Minibinder design against a YigZ family protein

The binder covered a loop-rich surface of a YigZ family protein from Hydrogenibacillus, where aromatic side chains lay among charged residues, glycines and short stretches of strand. All structures here were computed, and every effect on binding came from a calculation on the interface rather than from an experiment.

Target sequence: MTPYVTLAGPGTAEWTVERSRFIAYARPAESEAEAREFIQSMQKKHWDATHNVSAYVVGVDHRIQHADDDGEPAGTAGRPVLEALLAREVTNAVVVVTRYFGGIKLGAGGLIRAYRKSAHLGLRAAGLIRRRPAVRYRLTLSYADVEAVQAVLARAGFRPADVAYLDVVGLVFAVLPDETEAFFSAVAAATRGRGRAAFDGATWLDEPIVPADDEG

Starting binder, 91 residues: SEAERLLERIERYRRIARRFKGLDLTPEEEEELARVAANFKAAQRALYRAVYELDSISDEELRAFDEKFGAAAEAFRRLLGDERYSAFVRQ

At the start, binder helix 1 lay against the target loops carrying W47, D48 and F101. Helix 2 ran from target W47 past T50 and D70 to K105 and L111.

1. The first round changed A to K at position 37 and Q to Y at position 44, both in helix 2, and predicted affinity was higher. Binder K37 rested against target W47, as the alanine had. Binder Q44 had only grazed target D48, A49 and T50, whereas Y44 packed against A49 and T50 and hydrogen-bonded to T50 and the F101 backbone. A ring long enough to bridge two target segments was the likelier source of the gain, although neither change was tested alone. Both were kept.

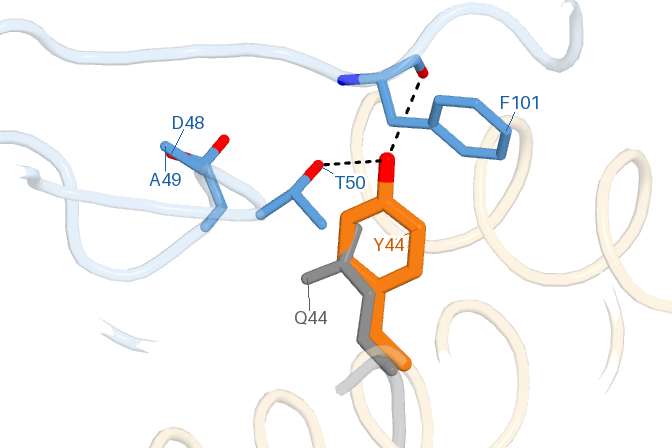
Q to Y at position 44, with the old side chain gray, the new one orange, and target D48, A49, T50 and F101 blue. In every panel, a dashed line is a polar contact in that particular model; the discussion ignores those that don't recur across predictions.

2. Changing F to P at position 40 and E to V at position 53 was predicted to impair binding severely. Binder F40 had lain against target W47, and binder E53 against target P73. The variant could not be placed reliably, possibly because proline, which lacks a backbone NH, disrupted helix 2. Both changes were dropped.

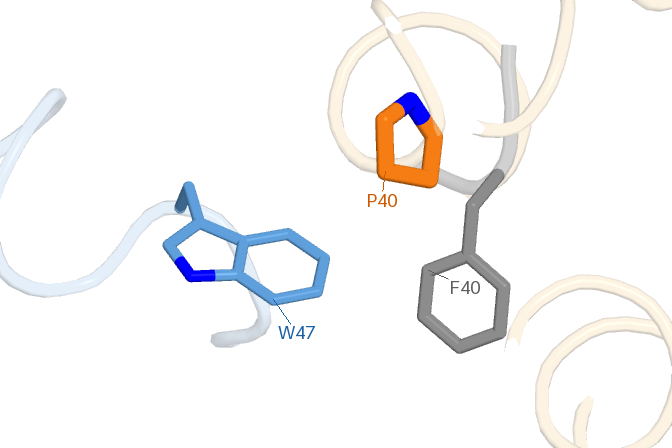
F to P at position 40, beside target W47.

3. Y to D at position 44 with Y to L at position 48 was expected to hurt, and the pair was discarded. In the best design so far, binder Y48 had touched target T50, H51 and F101 and hydrogen-bonded to E72 and R99, one helical turn from the bridging tyrosine. No dependable pose emerged. The shorter replacements probably could not reproduce the combination of ring packing and polar reach.

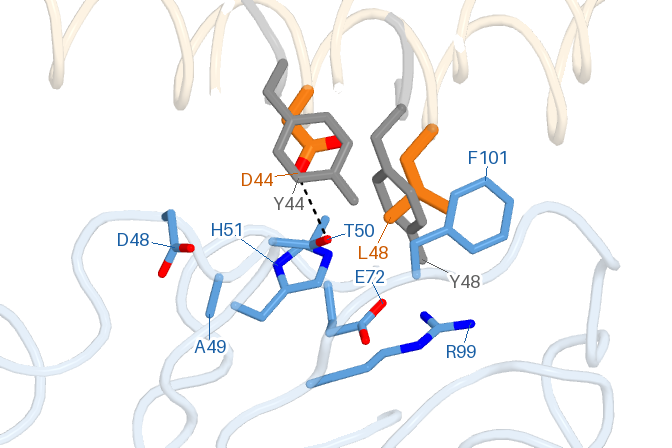
Y to D at position 44 and Y to L at position 48, with target residues including T50, E72, R99 and F101.

4. The variant with Y to N at position 44 and Y to F at position 52 was expected to be a weaker binder. Binder Y52, late in helix 2, had packed against target F101 and K105 and hydrogen-bonded to the L106 backbone. Phenylalanine lacked its hydroxyl, and asparagine gave up the ring at binder position 44. With the pose uncertain, either loss could have been responsible, and neither change was kept.

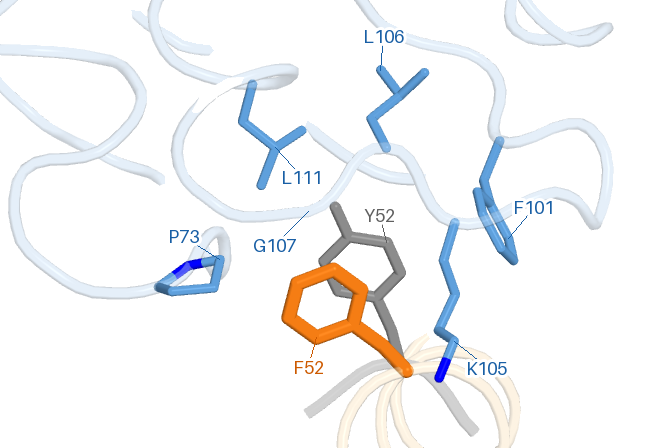
Y to F at position 52, near target F101, K105 and L106.

5. E to D at position 2 together with Y to W at position 52 was computed to be favorable. Binder position 2 made no lasting target contact in either form. Binder W52 traded the tyrosine's contacts with target F101 and L106 for packing against P73, K105, G107, A108 and L111, plus a hydrogen bond from its own backbone to K105. The broader indole appeared to cover this largely nonpolar patch more fully. Both changes were carried forward.

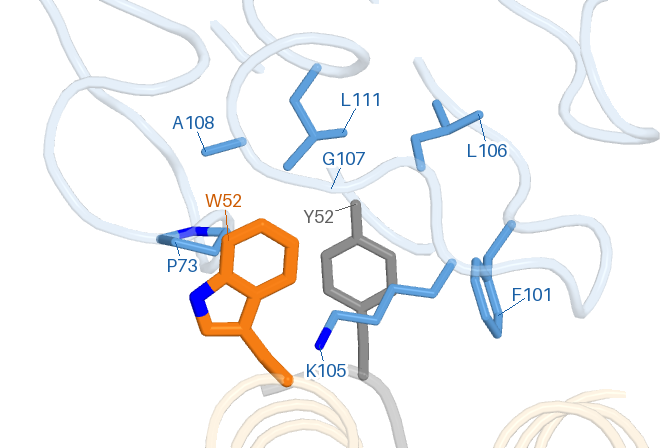
Y to W at position 52, among target P73, K105, G107, A108 and L111.

6. Predicted affinity was lower after R to K at position 18 and D to K at position 55. Binder R18 in helix 1 had brushed target D48, while binder D55, in the loop after helix 2, had formed a salt bridge with target K105. Neither new lysine held a contact. Replacing an attractive charge pair with two positive charges was a plausible cause, and the variant was set aside.

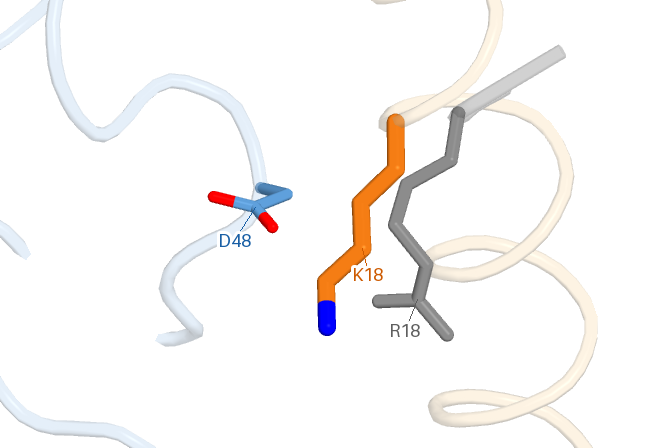
R to K at position 18, near target D48.

7. This round combined A to P at position 3 with K to R at position 41 and was computed to be strongly unfavorable. Binder position 3 lost its faint contact with target F101 and G103. Binder K41 had skimmed target W47, A49 and N52, but arginine skimmed only W47. The binder shifted, and helix 1 lost contacts through L7, Y13 and R14. Proline may have disturbed that helix, or the bulkier arginine may have fitted poorly. Neither was retained.

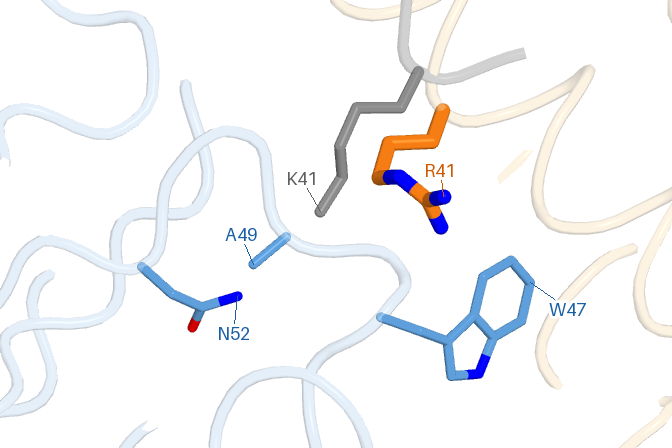
K to R at position 41, with target W47, A49 and N52.

8. R to P at position 45 and Y to E at position 48 were together expected to hurt greatly, and were dropped. Binder R45 had formed a salt bridge with target D70 and hydrogen bonds to the T50 and D70 backbones. The variant had no trustworthy pose. Proline probably distorted helix 2, while glutamate would have replaced a ring with a negative charge near target E72.

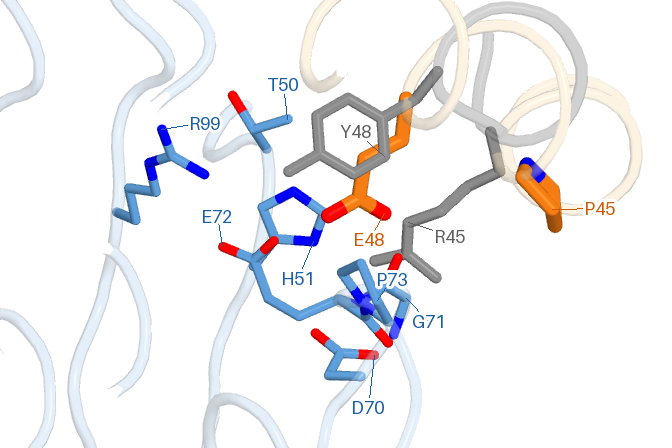
R to P at position 45 and Y to E at position 48, laid onto the earlier design's pose, with target T50, D70, E72 and R99.

9. Three changes, R to L at position 12, F to Y at position 40 and E to S at position 61, were predicted to improve binding. They sat in helices 1, 2 and 3 respectively, and none touched the target steadily before or after, so their own contacts did not explain the result. Elsewhere, binder L6 and I10 gained packing against target G103 and F101 as binder L7 lost its packing. Binder Y13 exchanged contact with target W47 for a hydrogen bond to the D48 backbone. All three changes were kept.

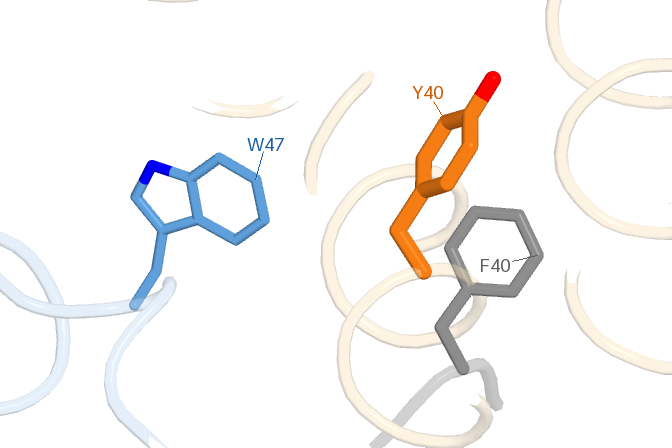
F to Y at position 40, shown with target W47.

10. With K to L at position 41 and V to I at position 51, predicted affinity was much lower. Both helix 2 positions touched the target only lightly before and after. Elsewhere, despite some new packing, binder Y13 and Y44 lost their hydrogen bonds to the backbones of target D48 and F101. The branched replacements may have altered how the binder sat, and they were not kept.

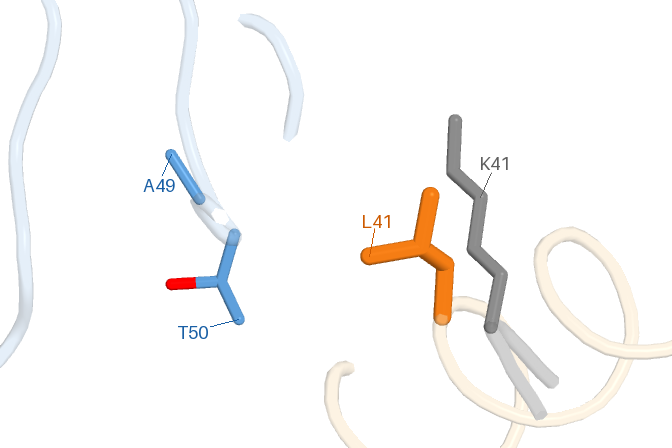
K to L at position 41, with the old binder laid onto the new pose beside target A49 and T50.

11. A far weaker binder was expected from Y to N at position 44, R to S at position 45 and W to S at position 52. Small polar groups replaced the ring on target T50, the charge paired with target D70 and the indole between target P73 and L111. The binding arrangement was unresolved, and the loss could not be divided among the changes. All were rejected.

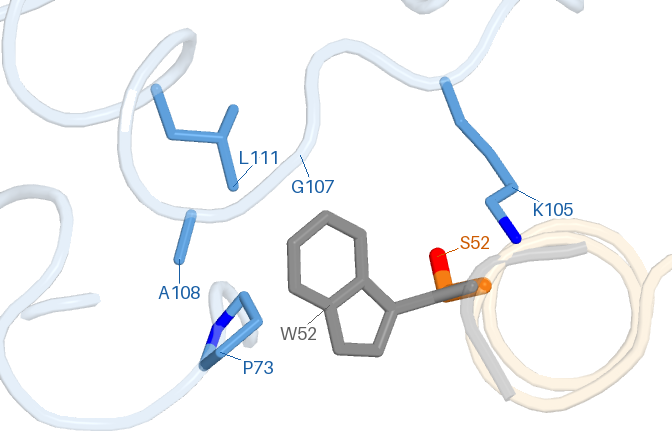
W to S at position 52, with target P73, K105, G107, A108 and L111.

12. L to I at position 7, Y to D at position 13 and R to Q at position 45 were jointly computed to be unfavorable. Binder I7 gained packing against target R19 and G103, but binder D13 lost the tyrosine's hold on target D48. Binder Q45 preserved the hydrogen bonds to the target T50 and D70 backbones while losing the salt bridge and packing with D70. This suggested that arginine offered more than hydrogen bonding, although an acid near target D48 could also have been costly. The set was dropped.

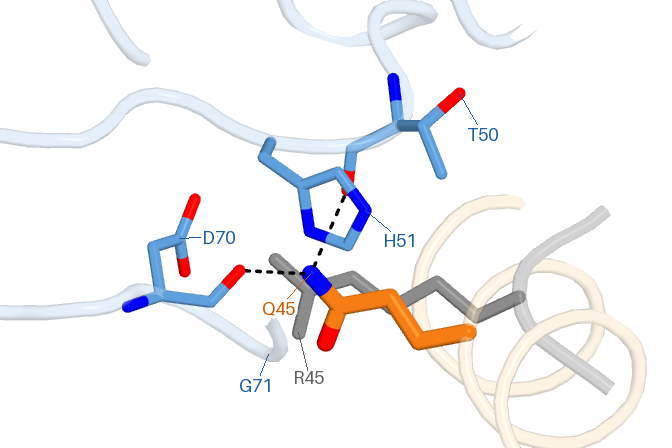
R to Q at position 45, with target T50, H51, D70 and G71.

13. Pairing Y to H at position 13 with W to V at position 52 was predicted to impair binding. Binder H13 did not maintain the contact with target D48, and binder V52 only grazed target P73 and K105. Both side chains seemed too short to replace their predecessors, and the best design so far stood.

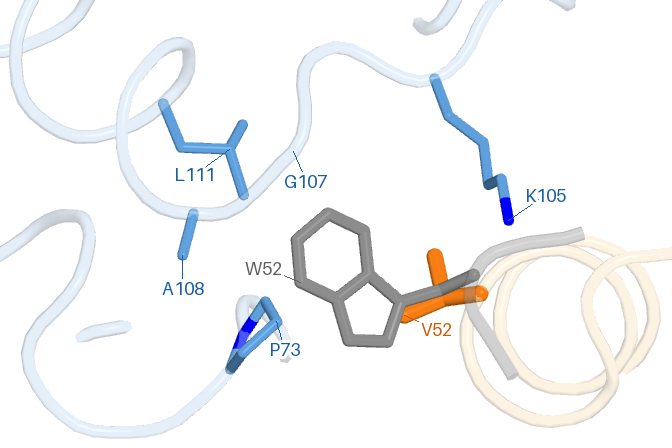
W to V at position 52, with target P73, K105, G107, A108 and L111.

14. E to D at position 4 with L to Q at position 54 was expected to help. Binder position 4 had no stable target contact either way. In the loop after helix 2, binder L54 had made only glancing contact with target K105, whereas Q54 hydrogen-bonded to it through its own backbone. The polar side chain may therefore have acted indirectly, by favoring a suitable loop shape. Both changes were adopted.

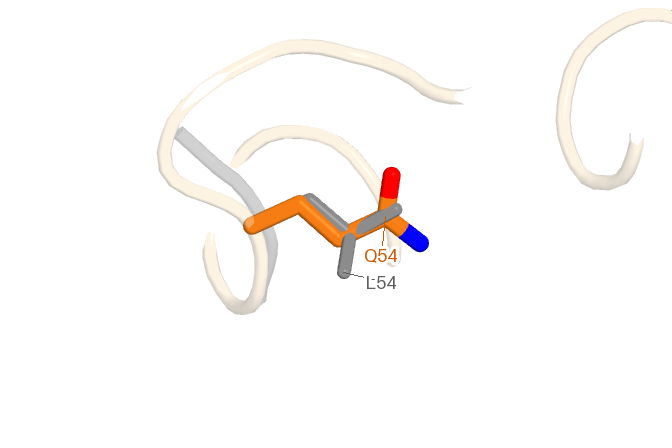
L to Q at position 54, with no target residue close enough to be drawn.

15. Y to S at position 13 and R to Y at position 45 lowered predicted affinity sharply. The changes removed the ring that had lain against target D48 and the positive charge that had paired with target D70. Those losses were a reasonable explanation, but no reliable pose was available to check it. The variant was discarded.

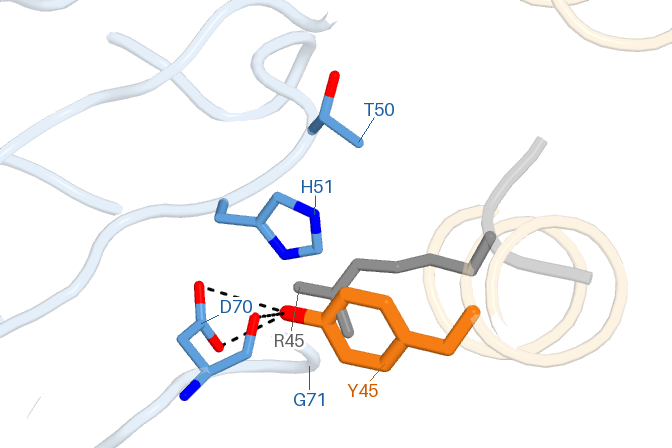
R to Y at position 45, with target T50, H51, D70 and G71.

16. After K to Y at position 21 and Y to W at position 48, predicted affinity was essentially unchanged. Binder Y21 in helix 1 replaced a salt bridge to target D48 with packing against W47 and D48 and hydrogen bonds to D48 and the K45 backbone. Binder W48 added packing against target E72 and P73 but lost the hydrogen bonds to E72 and R99. Binder Q54 also lost its bond to target K105. Gains and losses may have cancelled, and neither change was kept.

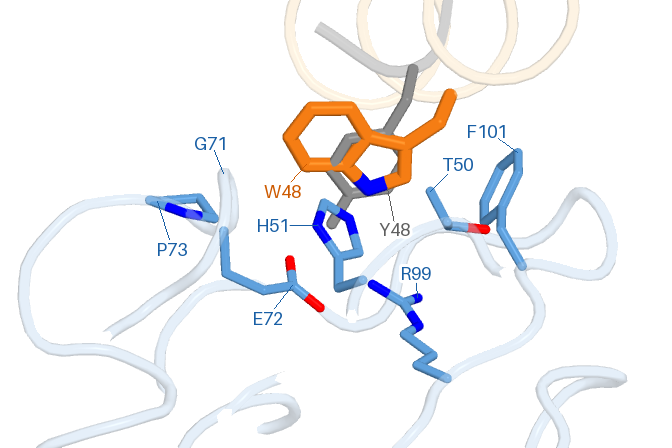
Y to W at position 48, with target T50, H51, E72, P73, R99 and F101.

The best design overall came from round 14 and included the changes from rounds 1, 5 and 9. Its interface was modelled with confidence, and its predicted affinity was far higher than that of the start.

Final binder: SDADRLLERIELYRRIARRFKGLDLTPEEEEELARVKANYKAAYRALYRAVWEQDSISDESLRAFDEKFGAAAEAFRRLLGDERYSAFVRQ

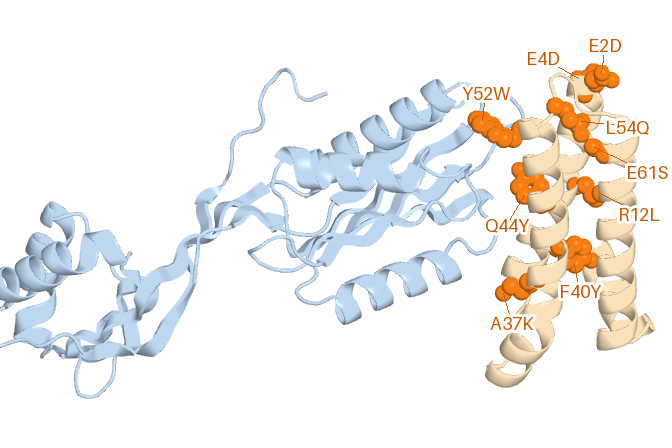
The whole final complex, with the target pale blue, the binder pale orange and side chains that differ from the start as orange spheres.

The predictions favored an interface built on binder helix 2, although every round combined changes and individual roles remained inferences. Position 44 suited a tyrosine bridging target T50 and the F101 backbone, and position 45 an arginine paired with target D70. Position 48 suited an aromatic ring against target H51 and F101, with tyrosine also reaching E72 and R99 and tryptophan tolerated in one pairing. Position 52 suited a tryptophan spanning the patch between target P73 and L111. Support came from binder Y13 against target D48, and from a binder loop with polar Q54 and acidic D55 near target K105.

The predictions disfavored variants that put proline in the contacting helices, shrank the aromatic residues at binder positions 13, 44, 48 or 52, removed the charge at 45, reversed the charge at 55 or replaced the lysine at 41.